User: The target is a DUF4440 domain-containing protein from Catenulispora.

Target sequence: MGSEHPDKSVQAVFKAMSEAWAAPDATEFVACYTDDATVIGPGIYLRGREDISRSMAAAFAGPLKDSSRPHSVQAVRFLPGGTAIVVTRSATILPGEAVASPDRQHLVTWLLTRHDGGWLVEANHMCQA

Starting minibinder: MTPSERLRAEINGTKVANYALGLITTDEDYASMYRADDLLDAGRIEEAHEVLQELIRAVAAAQ

Predicted structure:
């Protein structure tokens, strides 16, 4: 039976990622990730900060420009050794939309690790919500 | 960045955008994403670029 206690420090990483997305700023986006972090979704496997940063910069320069991506934390589970598992419902909102269409709503599992400056993303997996 | 590195970043960025925009739904969508990677890994740059243009057109058509 897991314990779900929102940690303001955990929520801060999702706020920072959302702000970097909306800016858009790939450098600030990747600052939320560890050096060897992985991003996985269907057909997607990004490995490390360089891969993540370059991929997001390309996405931000093109079709994701002017989009936003809020994260709604559904669960937080703290594990031994400075690790947290977080589940979010994350959505991509396009200009002129109040609510993302169902196809742009995702469930994401995040593995976060604790560092001196707060939490960083070590891994995530995304699927259609 | 080298031209090859730029192309990989564009392929990956377009894949991320297609997924974030809800455009990856069929086996053919996945096959196209993997084919772009495979072609680039094999050094078949012009073919990888053609697949990238197909992915870009799918995003443009959805907007």

None of these binders has been made or tested; all structures and binding effects are predictions.

The first mutant swaps A to S at position 20, in the binder's first helix. A20 rests against target W21 and makes a backbone hydrogen bond to target T92. How does it stack up against the start on predicted binding?

Expert: Roughly level, so the starting design remains the current lead. S20 only grazes its neighbours, and binder Y19 loses a backbone hydrogen bond to target H106. The added hydroxyl seems to find no useful partner.

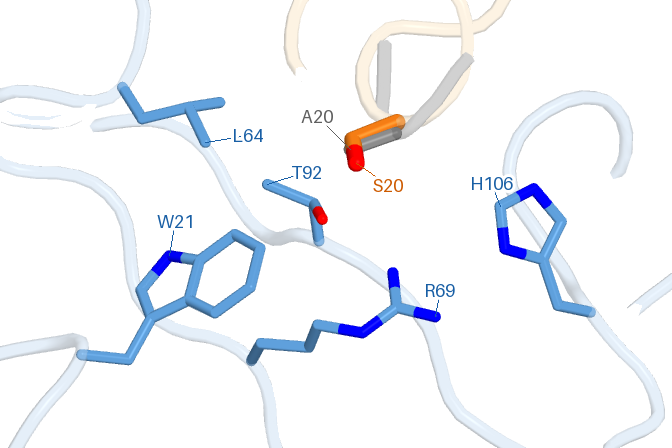
A to S at position 20 near target W21 and T92, with the old side chain gray, the new one orange and target residues blue. These views use one predicted model apiece and draw its polar contacts as dashes; the description keeps to bonds found in a majority of the models.

User: Next are M to Q at position 1 and Y to L at position 19. M1 lies against target R54. Y19 touches target P42, I44, H106, M126 and C127, and hydrogen-bonds to H106 and Q128. Is predicted binding up, down or flat?

Expert: Down, so both are dropped. Q1 still touches R54, but L19 loses C127 and the hydrogen bonds, and binder A20 leaves W21 and T92. Leucine lacks tyrosine's reach and hydroxyl, a likely cause, though neither swap is tried alone.

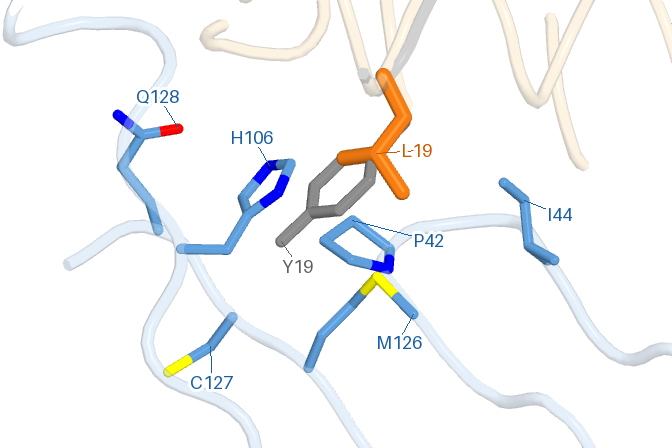
Y to L at position 19, among target P42, I44, H106 and M126.

User: Now G to D at position 22 and D to E at position 38. Loop residue G22 skims target D103 and R104, while D38, in the second helix, has no lasting contact. How would you categorise the pair?

Expert: Affinity-enhancing in the prediction, and this becomes the current lead. E38 makes no lasting contact either, and D22 sits near the like-charged D103, so their own contacts don't explain the gain. Elsewhere, binder L21 picks up target T92 and binder L23 meets target P63, while some hydrogen bonds disappear.

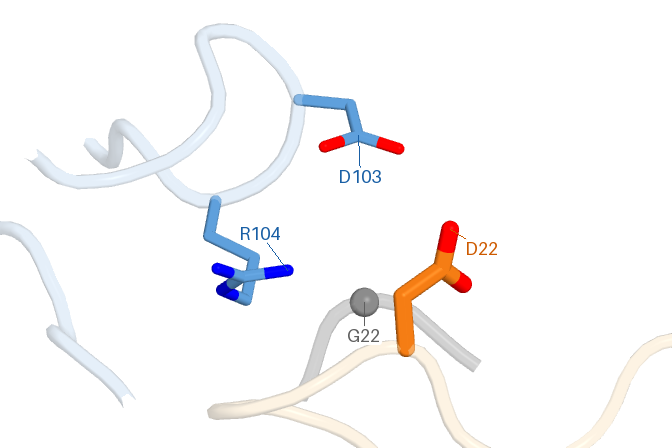
G to D at position 22, beside target D103 and R104.

User: How does M to F at position 1, with D to V at position 22, compare with the current lead? M1 touches target R54, and D22 is near target D103.

Expert: Far behind it in predicted binding. The mutant has no reliable placement on the target, so its contacts can't be read. Both swaps are discarded, and neither can be singled out.

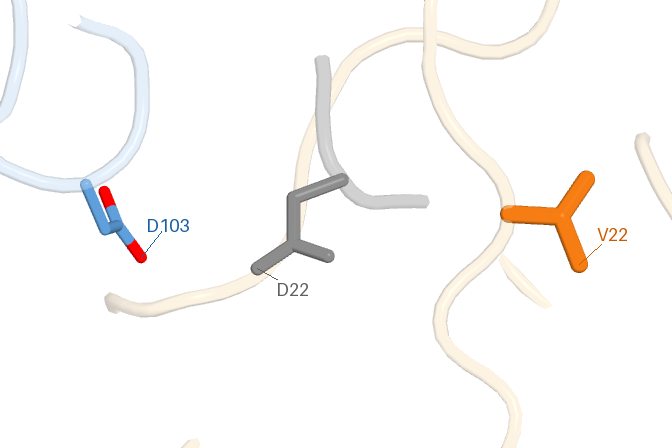
D to V at position 22, overlaid on the lead's pose near target D103.

User: Take E to F at position 5 and L to E at position 23. E5, in the first helix, forms a salt bridge with target R54, and loop residue L23 leans on target P63. Up, down or flat?

Expert: Predicted binding is sharply down, with no trustworthy pose, so the lead stays. A bulky ring replaces a charge partner, and a charge replaces a nonpolar contact; either might be responsible.

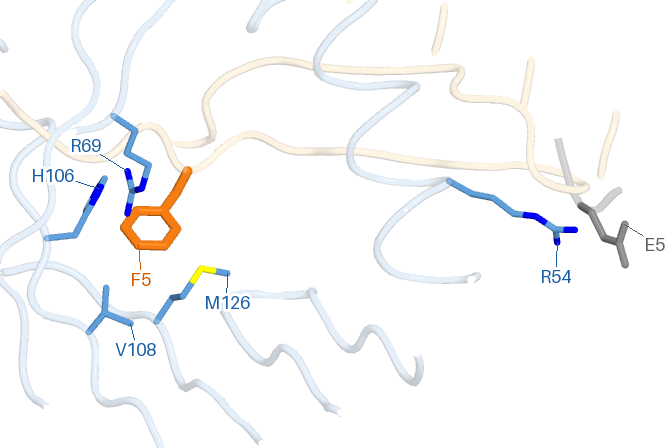
E to F at position 5, overlaid on the lead's pose, with target R54 among the residues drawn.

User: Categorise N to Q at position 12 with A to R at position 62. N12, in the first helix, touches target L46; A62, in the third, has no stable contact.

Expert: Predicted to be affinity-enhancing, and both are carried forward. Q12 keeps L46, adds target S55 and hydrogen-bonds to the backbone of target Y45. Binder R8 also gains a salt bridge with target D51, though it nears the like-charged R47. R62 stays uninvolved, so glutamine's longer reach to the target strand is a plausible, unisolated explanation.

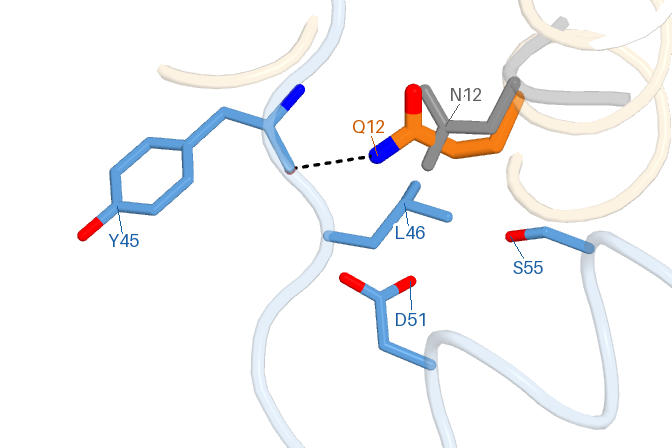
N to Q at position 12, with target Y45, L46, D51 and S55.

User: How does Q to E at position 53 stack up? Q53, in the third helix, makes no regular contact with the target.

Expert: Roughly level in predicted binding, so it isn't kept. E53 also stays clear of the target, which probably explains why the charge matters little.

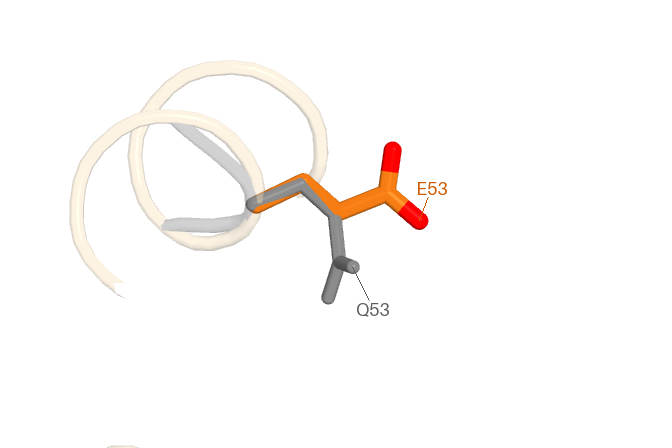
Q to E at position 53, with no target residue close enough to draw.

User: What about D to M at position 37? D37, in the second helix, sits against target G43. Up, down or flat?

Expert: Steeply down in the prediction, and the lead holds. No dependable pose emerges. A longer, nonpolar side chain may fit poorly against the exposed backbone of that glycine.

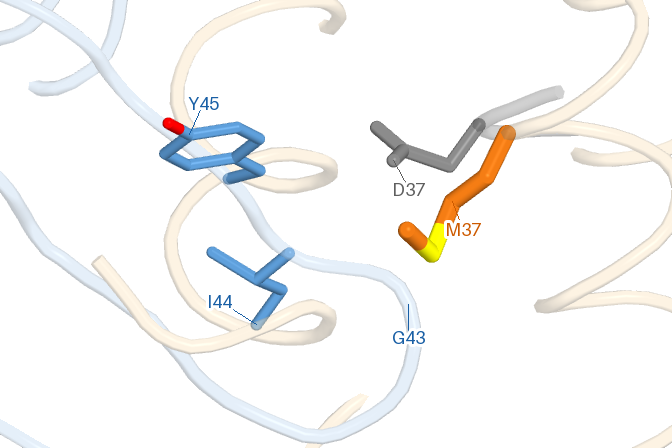
D to M at position 37, overlaid on the lead's pose beside target G43, I44 and Y45.

User: Categorise D to A at position 22 with D to Q at position 41. D22 now touches target D103 and R104, and D41, in the second helix, forms a salt bridge with target R47.

Expert: Strongly affinity-reducing, as predicted, so both are dropped. The binder has no convincing placement. Glutamine can't supply the charge that pairs with R47, which may matter, but the swaps aren't separated.

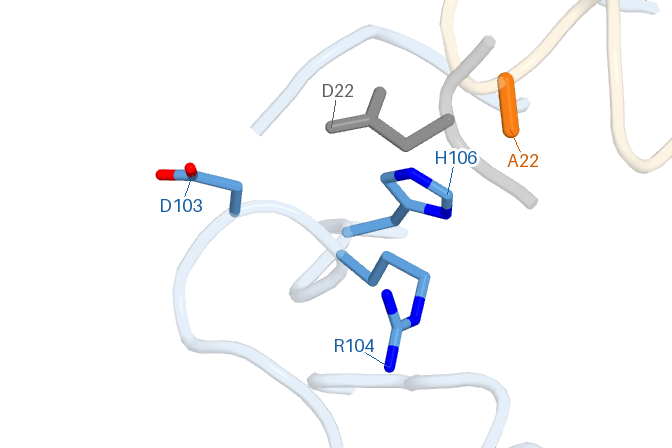
D to A at position 22, overlaid on the lead's pose near target D103, R104 and H106.

User: How does Y to Q at position 30 fare against the current lead? Y30, in the second helix, covers target P42 and hydrogen-bonds to target Q128.

Expert: Far behind it in modelled binding, and it is set aside. Q30 keeps no lasting contact with the target. Aromatic rings sit well against proline, and a flexible amide probably can't replace that surface.

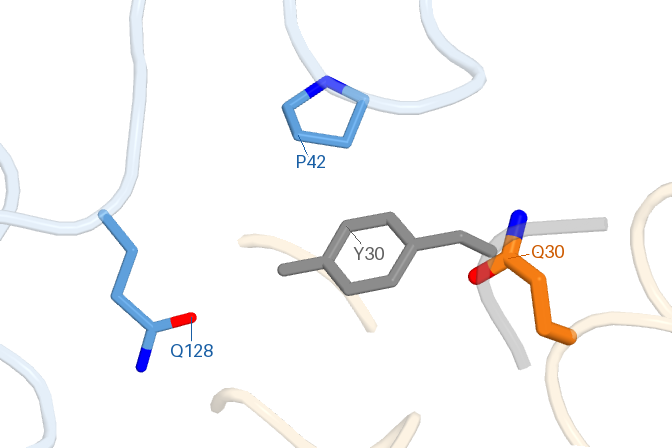
Y to Q at position 30, with target P42 and Q128.

User: Try N to Y at position 18, in the first helix, where N18 has no consistent target contact. Up, down or flat?

Expert: Predicted binding is up, making this the current lead. Y18 settles against target P63, while binder Y19 and D22 gain hydrogen bonds to target Q128 and a few other contacts fade. This swap acts alone, and the likely benefit is a ring covering a proline that asparagine left untouched.

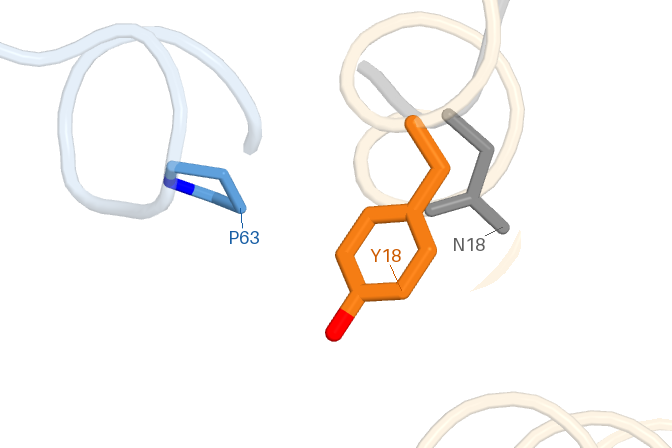
N to Y at position 18, beside target P63.

User: Categorise D to L at position 37. D37 still rests on target G43.

Expert: Strongly affinity-reducing in the prediction, with no credible pose, so D37 stays. Leucine is close to aspartate in length yet fares like methionine, suggesting that polarity or charge matters here.

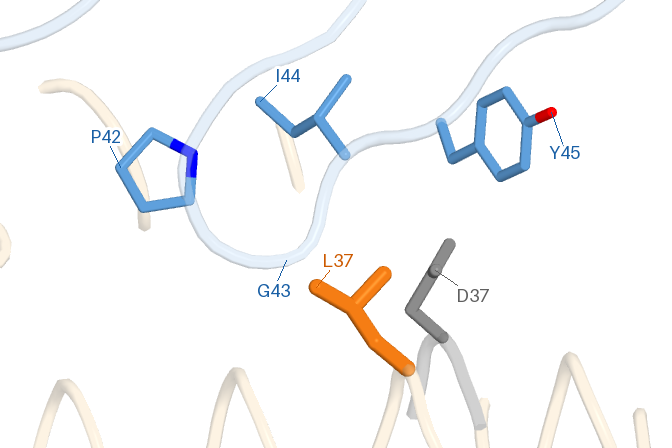
D to L at position 37, overlaid on the lead's pose near target P42, G43, I44 and Y45.

User: How do E to D at position 5 and E to Q at position 10 stack up? In the first helix, E5 pairs with target R54 and E10 just brushes target A58.

Expert: Roughly level in computed binding, so the lead is unchanged. D5 preserves the salt bridge and Q10 still only brushes A58, so little seems to change at the interface.

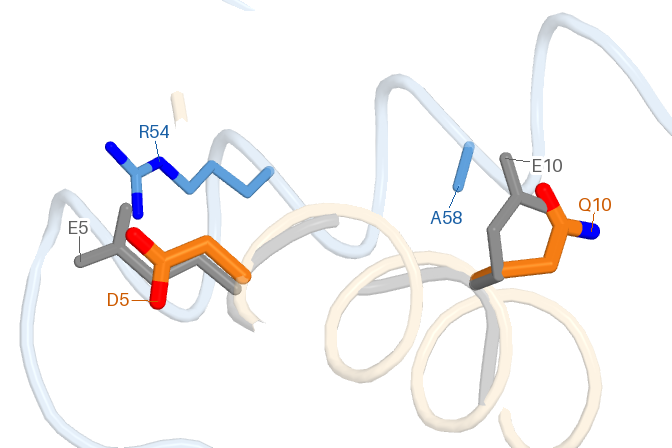
E to D at position 5 and E to Q at position 10, with target R54 and A58.

User: Now E to Q at position 5 and A to L at position 20. E5 has its bridge to target R54, and A20 contacts target W21 and T92. Up, down or flat?

Expert: Flat in the prediction, and neither is kept. Q5 gives up the salt bridge. L20 loses the backbone bond to T92 but touches target W21, R69, H106 and M126. Gains and losses may cancel, or both may be small; either way, the bridge looks dispensable here.

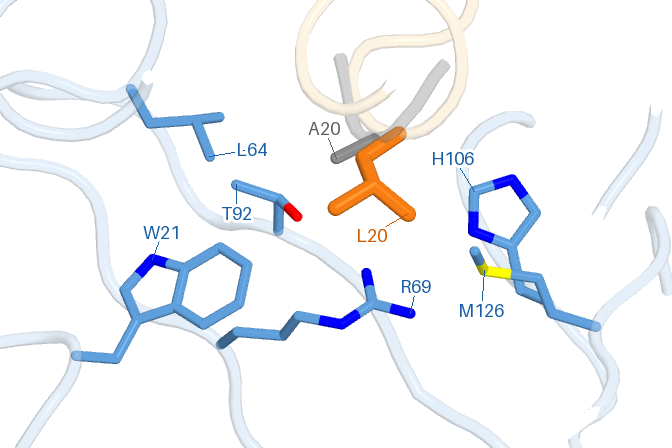
A to L at position 20, among target W21, R69, T92, H106 and M126.

User: Categorise D to I at position 22. D22 lies against target R104 and hydrogen-bonds to target Q128.

Expert: Predicted to be affinity-neutral, so D22 stays. I22 touches R104, H106 and Q128, perhaps trading the hydrogen bond for packing. Since a branched nonpolar residue is tolerated, the earlier valine mutant may have suffered from F1, although that lead was different.

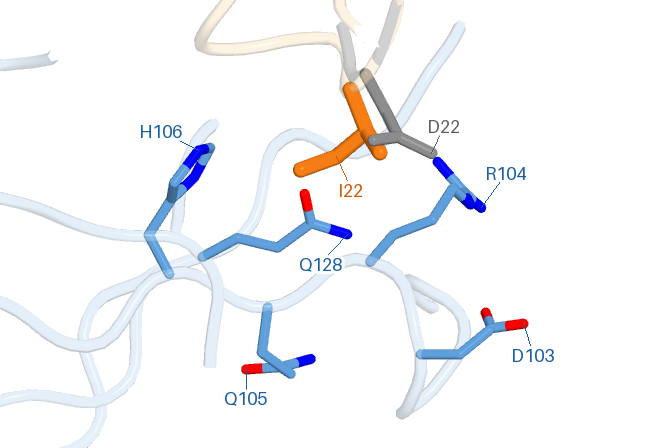
D to I at position 22, with target R104, H106 and Q128.

User: How does D to G at position 22, again removing the contacts with target R104 and Q128, compare with the current lead?

Expert: Roughly level in predicted binding, and it isn't adopted. G22 only skims target D103 and R104, so this side chain apparently contributes little. That casts doubt on crediting D22 with the earlier gain, and points tentatively to Q41 in the alanine mutant's decline.

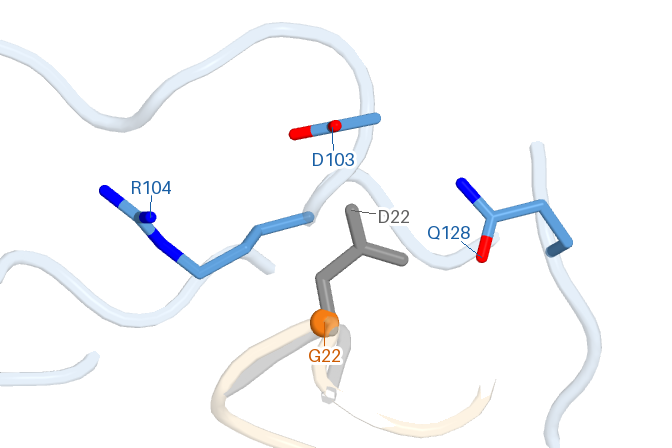
D to G at position 22, near target D103, R104 and Q128.

User: Which design is best overall, and what does this target want?

Expert: The best carries Q12, Y18, D22, E38 and R62. It is predicted to bind far better than the start, with a confidently modelled interface.

Its sequence: MTPSERLRAEIQGTKVAYYALDLITTDEDYASMYRADELLDAGRIEEAHEVLQELIRAVAARQ

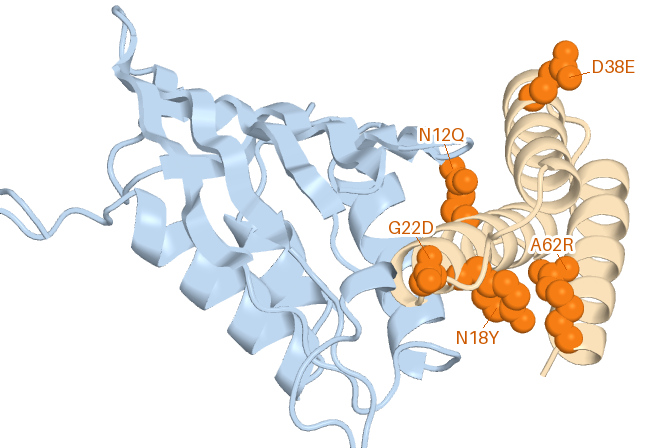
The final complex, with the target pale blue, the binder pale orange and the side chains that differ from the start as orange spheres.

The predictions favor aromatic rings on the target's loop prolines: binder Y18 on P63 and Y30 on P42, each supported by a single swap. They also favor keeping binder Y19, which spans target P42, I44, H106 and M126 and hydrogen-bonds to Q128. Binder V16, A17 and L21 supply nonpolar packing against target I44, M56, P63 and L64, though they are never varied.

Along the target's stretch from G43 to R47, the predictions favor polar partners: binder D37 at G43 and, on evidence from paired swaps, Q12 at the Y45 backbone and D41 at R47. Binder positions 20, 22 and 53 tolerate the single swaps tried, and position 5 accepts D or Q in paired swaps. They disfavor M or L at position 37, trading the ring at 30 for an amide and, less certainly, shortening Y19 or putting a charge at position 23.